Q: The target is a bacterial O-acetyl-ADP-ribose deacetylase: MSTNSGKGPIGPQSQSQPPRSCDRVSVVRGDITEQHVDAIVNAANTTLLGGGGVDGAIHRAAGPELLAECRAIGGCNTGDAVITRGYQLPAKNVIHTVGPIWQGGGAGEADLLAGCYRSSLILAAKHGVRTLAFPSISTGAYRYPLEQASQIAMRTVTRHLEADPSIDEVIFVCFNERTRDAYQRALDAELPIR

The starting design is a 91-residue minibinder: MKKSEREKVIEFLKELIEKYKDDLGIPDKDFEELLEMAKTNERVKTLKELYRFIQHWVGSYLEYHGLVSEPIDKAFDEFLEKLKKFVKKLE

Co-folded model of the target and the binder:
């Protein structure tokens, strides 16, 4: 996607041009279990058998069939993603991804975190998901520094969307204002100069 | 891990929960969920994996419920350090 100003979508004669990647990303404060999208992303653990945070909330809202499908899948490696139905959620699907635990930055955590976003977007496109909502992956419990994690998230997502017109909208759904502000700053930093 | 090792960790976890639950702000009913998952998750096969599972569960809970402050973070660090030391003794 072009970043110059004559430079956004080039001229009005480019009316069939897809929205710029940054125009397809937004950051909101809210509850990911309430999103009316094609898929929400779950910050899962490698067992896929539930957890205490957003993972627990997603399972409770989806109902017990989600756990049964997750059990049949058998697990998910850190940096990877799998997809399930959404069951009783407003979202049609859940994409489960496993973020890294922060160990100081020298254990490949940045690449693993980028992998979470990339793997989720690849699965989304493969399954016809056009609208996708992410939580903040790894930033609280897994202690990934919030500014670094948000920058990786936004860079990875906006770069992917440049190459993939099939995804109409990516929403980052943040529980609190501090997280929302960090993700918004990271998104603003990815905006092209006008 | 042996079944007896898992049970020892679960019993110690119950002690940690009683010590830290008020400092962490996690209700008893939600800790009961953690205890059941830690006991029954068949895909947690090693003591190190059990430690990581408990760490993930509690930390994710705190983040999701907005239970983030300097006193809570300190309580969580102490909780994890005690659990880690106990798990290492069993190894």
């Amino acid at each position: 996607m072009s970043t110059n100003s004559g430079k956004g979508p080039i001229g009005p004669q480019s009316q069939s041009q897809p929205p710029r990647s940054c125009d397809r990303v937004s950051v909101v404060r809210g509850d990911i279990t309430e999103q009316h999208v094609d898929a929400i992303v779950n910050a899962a653990n490698t067992t896929l058998l539930g957890g205490g945070g957003v993972d627990g909330a997603i399972h409770r809202a989806a109902g017990p069939e989600l756990l049964a499908e997750c059990r049949a899948i058998g697990g998910c490696n850190t940096g990877d993603a799998v997809i399930t139905r959404g069951y009783q959620l407003p979202a049609k699907n859940v994409i489960h991804t496993v973020g890294p635990i922060w160990q100081g930055g020298g254990a490949g955590e940045a690449d693993l975190l980028a992998g979470c976003y990339r793997s989720s977007l690849i699965l989304a496109a493969k399954h016809g998901v056009r609208t996708l909502a992410f939580p903040s992956i790894s930033t609280g419990a897994y202690r990934y520094p919030l500014e670094q994690a948000s920058q990786i998230a936004m860079r990875t997502v906006t770069r992917h969307l440049e190459a993939d017109p099939s995804i109409d909208e990516v929403i980052f759904v943040c529980f609190n204002e501090r997280t929302r502000d960090a993700y918004q700053r990271a998104l603003d930093a990815e905006l092209p100069i006008r | 891990m042996k079944k007896s090792e898992r049970e020892k960790v679960i019993e110690f976890l119950k002690e940690l929960i009683e010590k830290y639950k008020d400092d962490l702000g996690i209700p008893d009913k939600d800790f009961e969920e953690l205890l059941e998952m830690a006991k029954t998750n068949e895909r947690v096969k090693t003591l190190k994996e059990l430690y990581r599972f408990i760490q993930h569960w509690v930390g994710s809970y705190l983040e999701y419920h907005g239970l983030v402050s300097e006193p809570i973070d300190k309580a969580f660090d102490e909780f994890l350090e005690k659990l880690k030391k106990f798990v290492k003794k069993l190894e």

Where do they meet?

A: The binder's third helix lies against target loops around Gly51 to Gly53 and Thr139 to Tyr142, while the preceding binder loop reaches target Thr47, Leu49 and Arg71. Binding has not been measured, and all structures and outcomes here are computed. Each candidate makes swaps in the template, the best binder so far.

Q: What comes of glutamine 55 to methionine with glutamate 63 to arginine?

A: Gln55 grazes target Ile101, and Glu63 hydrogen-bonds to target Thr139 and the Gly140 backbone. Predicted affinity is lower. Met55 rests against target Ile101 and Tyr142, but Arg63 loses the backbone bond, which may outweigh that packing.

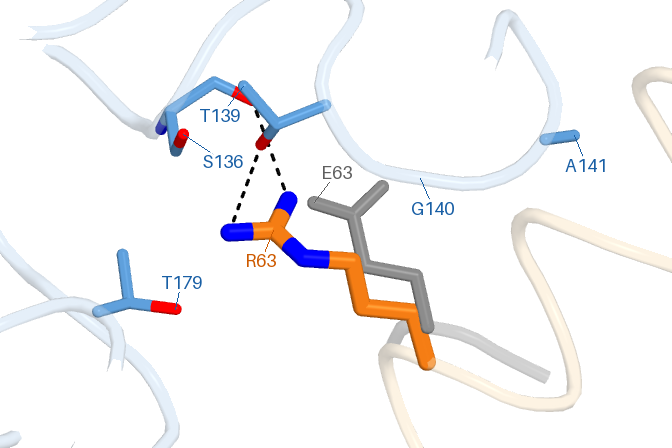
Glutamate 63 to arginine near target Thr139 and Gly140, with the old side chain gray, the new orange and target residues blue. Dashes in these pictures mark polar contacts in a single prediction; the text follows the consensus of the predictions, so the two can differ.

Q: And tyrosine 61 to phenylalanine with tyrosine 64 to arginine?

A: Tyr61 covers target Gly52; Tyr64 hydrogen-bonds to target Asp31 and contacts Gly53, Val54 and Ala57. The pair gives far lower predicted affinity. Arg64 forms a salt bridge with Asp31 but leaves Val54, and Phe61 only skims the glycines, so lost packing is a likely cause.

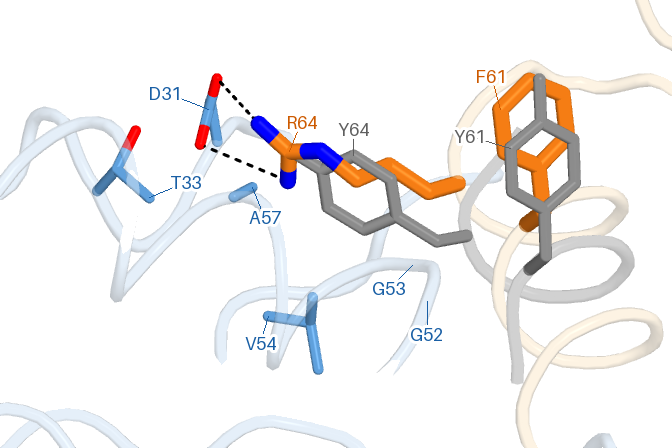
Tyrosine 61 to phenylalanine and tyrosine 64 to arginine, near target Asp31, Gly52 and Val54.

Q: How about arginine 43 to glutamine with glutamate 63 to glutamine?

A: Arg43 hydrogen-bonds to the target backbone at Thr47 and Arg71, and Glu63 to target Thr139 and Gly140. Predicted affinity comes out lower. Both glutamines keep some packing but lose those bonds, and either loss could be responsible.

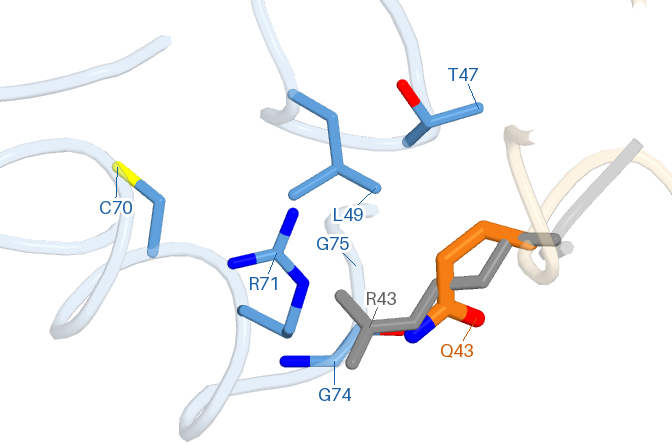
Arginine 43 to glutamine near target Thr47, Leu49 and Arg71.

Q: What does tryptophan 57 to glycine do?

A: Trp57 lies over target Gly51 and Gly52. Without it, predicted affinity is lower. Gly57 hardly reaches Gly52, and contacts gained elsewhere apparently cannot replace a ring on this exposed backbone.

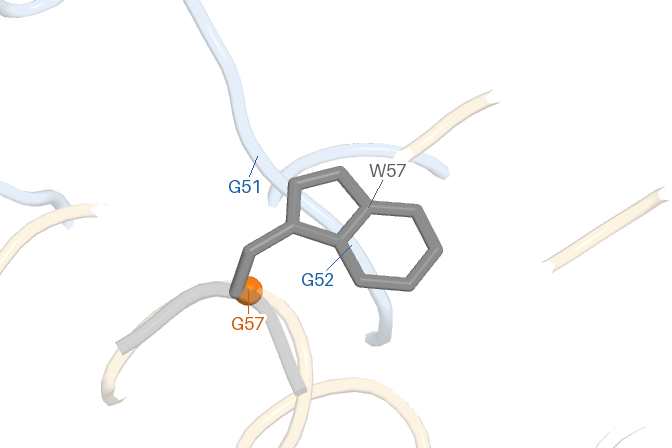
Tryptophan 57 to glycine beside target Gly51 and Gly52.

Q: And tryptophan 57 to tyrosine?

A: This replaces the same ring over the glycines. Predicted affinity is higher, and the candidate becomes the template. Tyr57 keeps both contacts, binder Gln55 gains a hydrogen bond to the target's Ala141 backbone, and binder His56 meets target Asp55. The smaller ring may let the helix settle better.

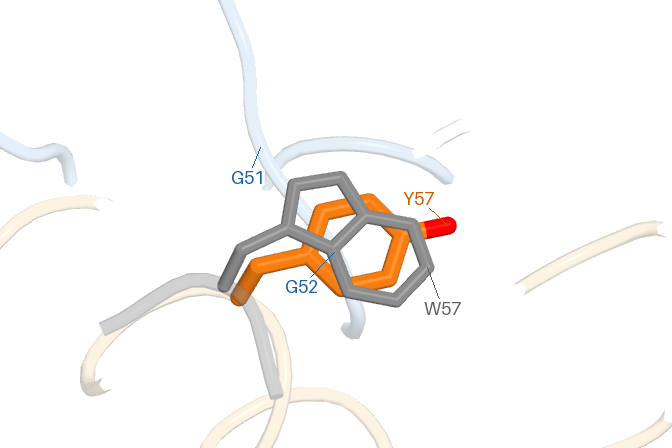
Tryptophan 57 to tyrosine beside target Gly51 and Gly52.

Q: What about phenylalanine 53 to tyrosine?

A: Phe53 leans on target Asn45. Predicted affinity is about the same, so the template stands. Tyr53 adds a hydrogen bond to the target's Gly50 backbone, perhaps only repaying the cost of taking its hydroxyl out of water.

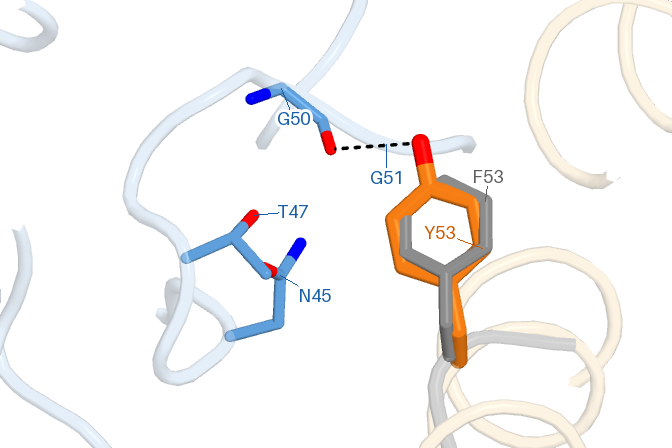
Phenylalanine 53 to tyrosine near target Asn45 and Gly50.

Q: How does tyrosine 64 to arginine fare alone?

A: In this template, Tyr64 touches target Phe175 as well as Asp31, Gly53, Val54 and Ala57. The swap leaves predicted affinity lower. Arg64 pairs with Asp31 but gives up Val54 and Phe175, suggesting that nonpolar contact matters more here than charge.

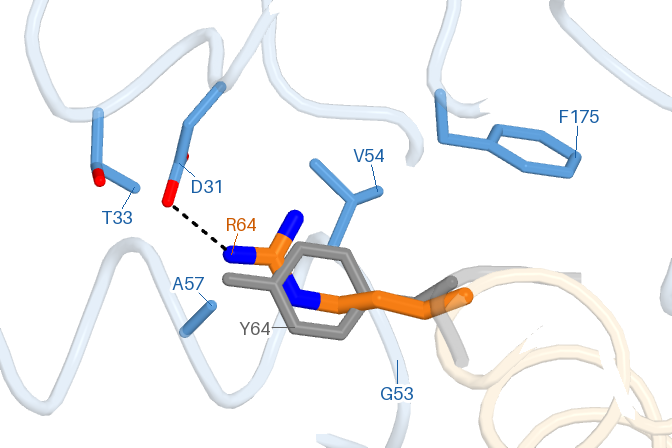
Tyrosine 64 to arginine near target Asp31, Val54 and Phe175.

Q: And asparagine 41 to tyrosine together with tyrosine 64 to arginine?

A: Asn41 hydrogen-bonds to target Thr47 and touches Leu49, while Tyr64 sits as before. Predicted affinity is far lower. The binder cannot be placed reliably, so new contacts are unknown; disturbing both ends of the interface may be too much.

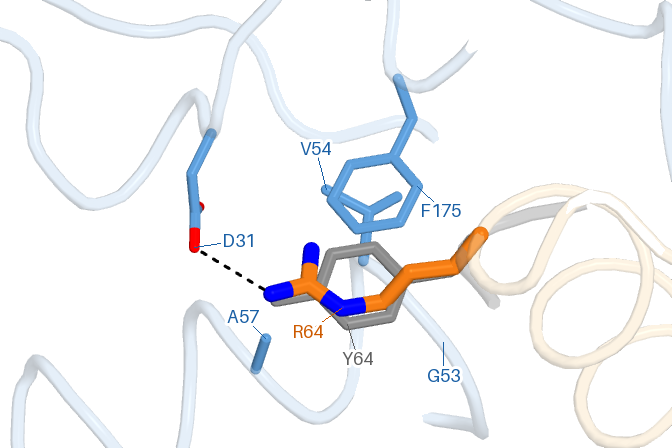
Tyrosine 64 to arginine with target Asp31, Val54 and Phe175.

Q: What about glutamate 63 to glutamine by itself?

A: Glu63 here hydrogen-bonds to target Thr139 and lies against Gly140. This candidate has lower predicted affinity. Gln63 keeps both contacts and adds target Phe175, so contacts do not explain the result. Possibly this loop prefers a negative charge.

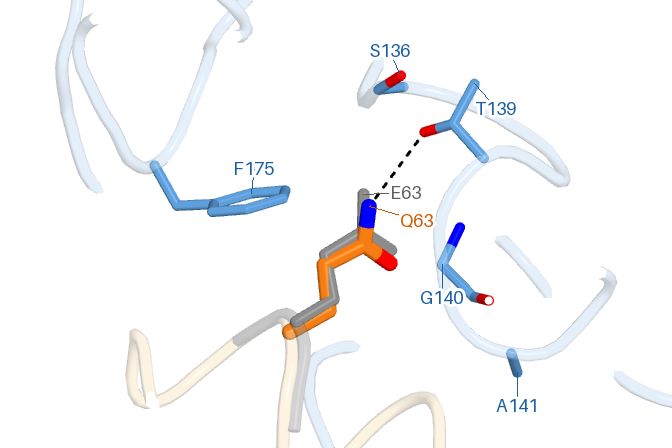
Glutamate 63 to glutamine near target Thr139, Gly140 and Phe175.

Q: What happens with valine 44 to lysine and phenylalanine 53 to methionine?

A: Val44 brushes target Thr47, and Phe53 rests on target Asn45. Predicted affinity is much lower. No dependable arrangement of the complex emerges, and neither swap can be singled out.

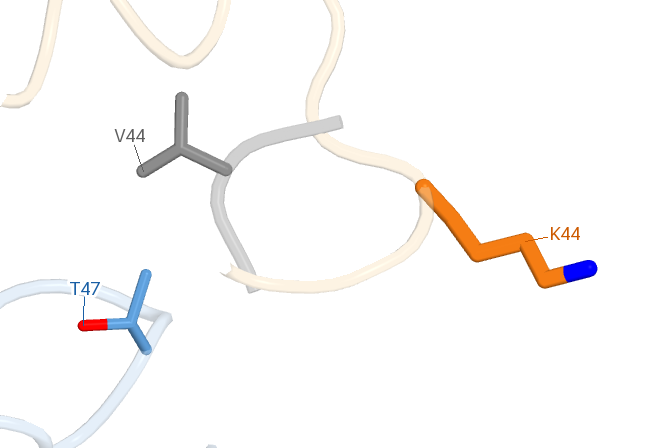
Valine 44 to lysine near target Thr47, laid onto the template's pose.

Q: And valine 44 to isoleucine with histidine 56 to phenylalanine?

A: Val44 just reaches target Thr47. His56 hydrogen-bonds to the target's Ala43 backbone amid Ala44, Asn45, Asp55 and Tyr142. Predicted affinity is higher, and both swaps enter the template. Ile44 remains peripheral, while Phe56 trades the bond for added packing against target Ala43 and Gly51. A nonpolar ring plausibly fills this pocket better, though Ile44 may contribute.

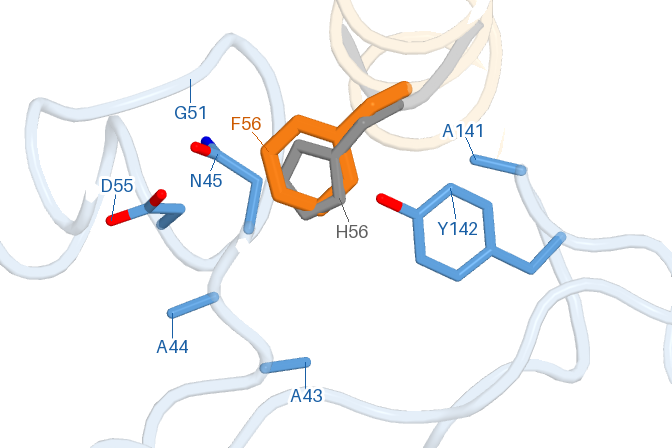
Histidine 56 to phenylalanine among target Ala43, Asn45, Asp55 and Tyr142.

Q: What about arginine 43 to histidine with phenylalanine 56 to histidine?

A: Arg43 holds the target backbone at Thr47 and Arg71, and Phe56 fills that pocket. The result is far lower predicted affinity. His43 loses the backbone bonds, and binder Asn41 lets go of Thr47. His56 hydrogen-bonds to target Asp55 and Tyr142 but packs less widely, so both sites probably suffer.

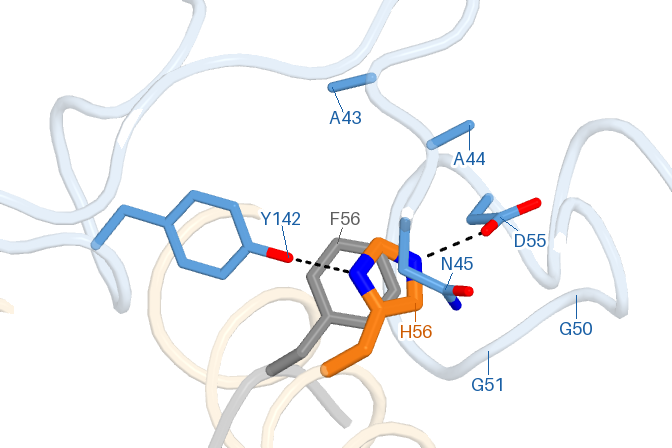
Phenylalanine 56 to histidine among target Ala43, Asp55 and Tyr142.

Q: How do arginine 52 to glutamate and glutamine 55 to methionine fare?

A: Arg52 contacts target Ile101, and Gln55 bonds to the target's Ala141 backbone. With predicted affinity higher, both swaps are carried forward. Glu52 still meets Ile101, Met55 lies against target Ile101 and Tyr142, and binder Phe56 reaches Ala141. The nonpolar packing may help, which would point to Arg63 as the earlier problem alongside Met55, but the charge reversal could matter too.

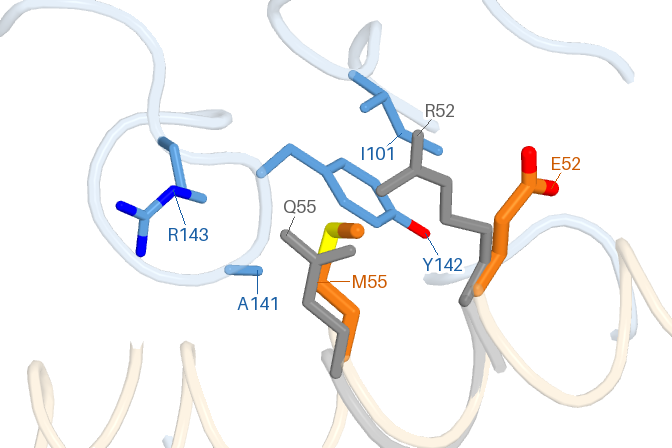
Arginine 52 to glutamate and glutamine 55 to methionine, near target Ile101 and Tyr142.

Q: And tyrosine 57 to phenylalanine with glutamate 63 to leucine?

A: Tyr57 covers target Gly51 and Gly52; Glu63 bonds to target Thr139 and Gly140. Predicted affinity ends up far lower. Phe57 keeps the glycine contacts, whereas Leu63 touches target Gly140 and Phe175 without hydrogen bonds. That makes leucine the likelier cause, though the missing hydroxyl may also count.

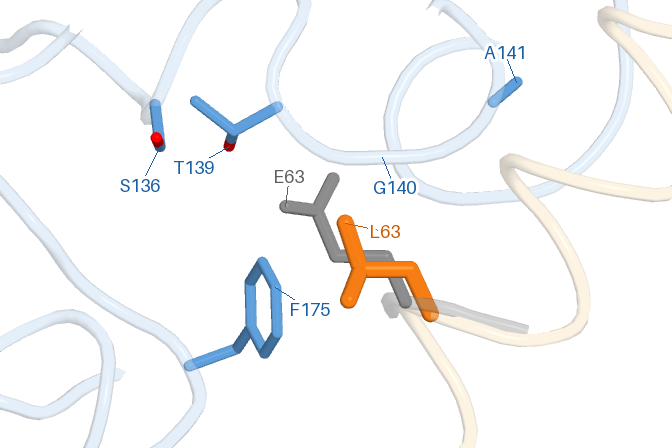
Glutamate 63 to leucine near target Thr139, Gly140 and Phe175.

Q: What does leucine 80 to arginine do?

A: Leu80, in the binder's fourth helix, lightly touches target Arg143. Predicted affinity is lower. Arg80 puts a positive charge beside Arg143, probably repelling it, and binder Phe56 loses target Ala141.

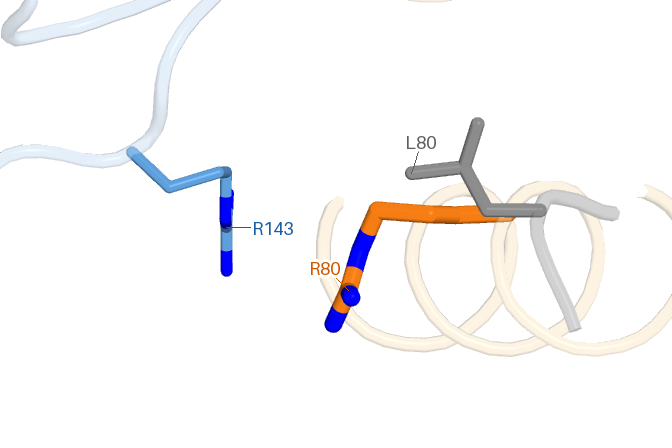
Leucine 80 to arginine beside target Arg143.

Q: What about phenylalanine 53 to proline with tyrosine 57 to threonine?

A: Phe53 now only skims target Asn45 and Gly50, while Tyr57 spans target Gly51 and Gly52. Together the swaps give much lower predicted affinity. Pro53 makes no lasting contact and Thr57 loses Gly52, although binder Glu52 gains hydrogen bonds. Proline may also distort the helix.

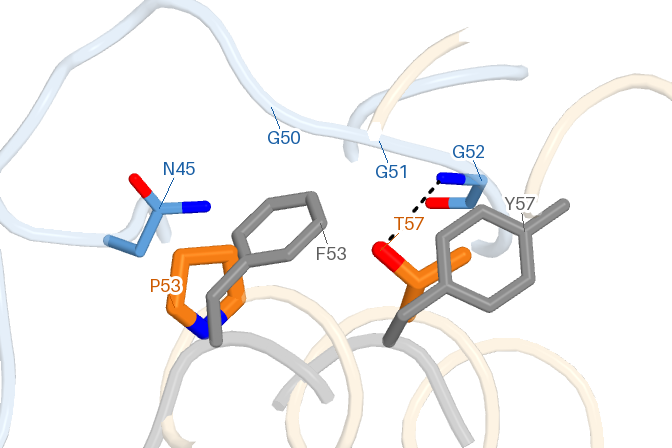
Phenylalanine 53 to proline and tyrosine 57 to threonine, near target Asn45, Gly51 and Gly52.

Q: And tyrosine 57 to isoleucine?

A: Tyr57 lies across those same glycines. Predicted affinity is lower with isoleucine. It reaches only target Gly51, and binder Glu63 loses its bond to target Thr139. A branched side chain seems a poor substitute for a flat ring.

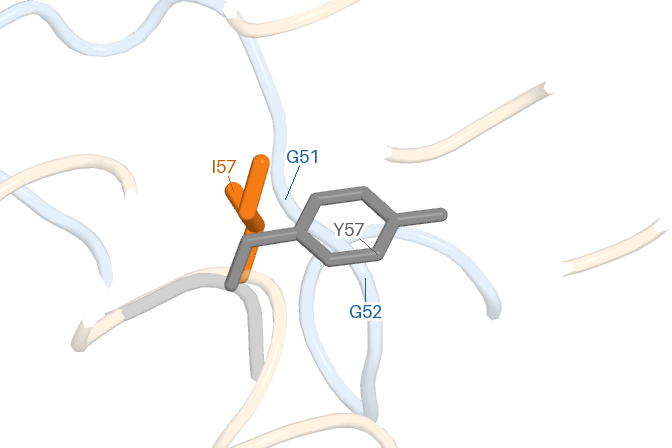
Tyrosine 57 to isoleucine beside target Gly51 and Gly52.

Q: Which design is best overall?

A: The template carrying Ile44, Glu52, Met55, Phe56 and Tyr57, whose predicted affinity is far higher than the starting design's: MKKSEREKVIEFLKELIEKYKDDLGIPDKDFEELLEMAKTNERIKTLKELYEFIMFYVGSYLEYHGLVSEPIDKAFDEFLEKLKKFVKKLE

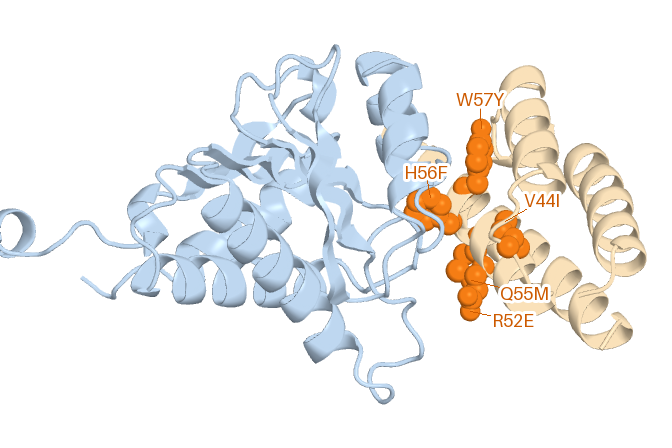
The final complex, target pale blue and binder pale orange, with side chains that differ from the start as orange spheres.

Q: What does this target want from a binder?

A: The predictions favor aromatic rings along the third helix: Phe56 in the pocket by target Ala43 and Tyr142, Tyr57 over target Gly51 and Gly52, and Tyr64 against target Val54 and Phe175. Glu52 and Met55 are favored as a pair beside target Ile101.

Around that core, they favor keeping polar anchors: Glu63 at target Thr139 and Gly140, Asn41 at target Thr47, and Arg43 on the target backbone. Salt bridges from binder Glu42 and Asp77 to target Arg71 and Arg143 persist, though no swap tests them. The predictions argue against losing the ring at binder position 57 or 64, removing the carboxylate at 63, placing positive charge near target Arg143 and, less certainly, putting proline in the third helix.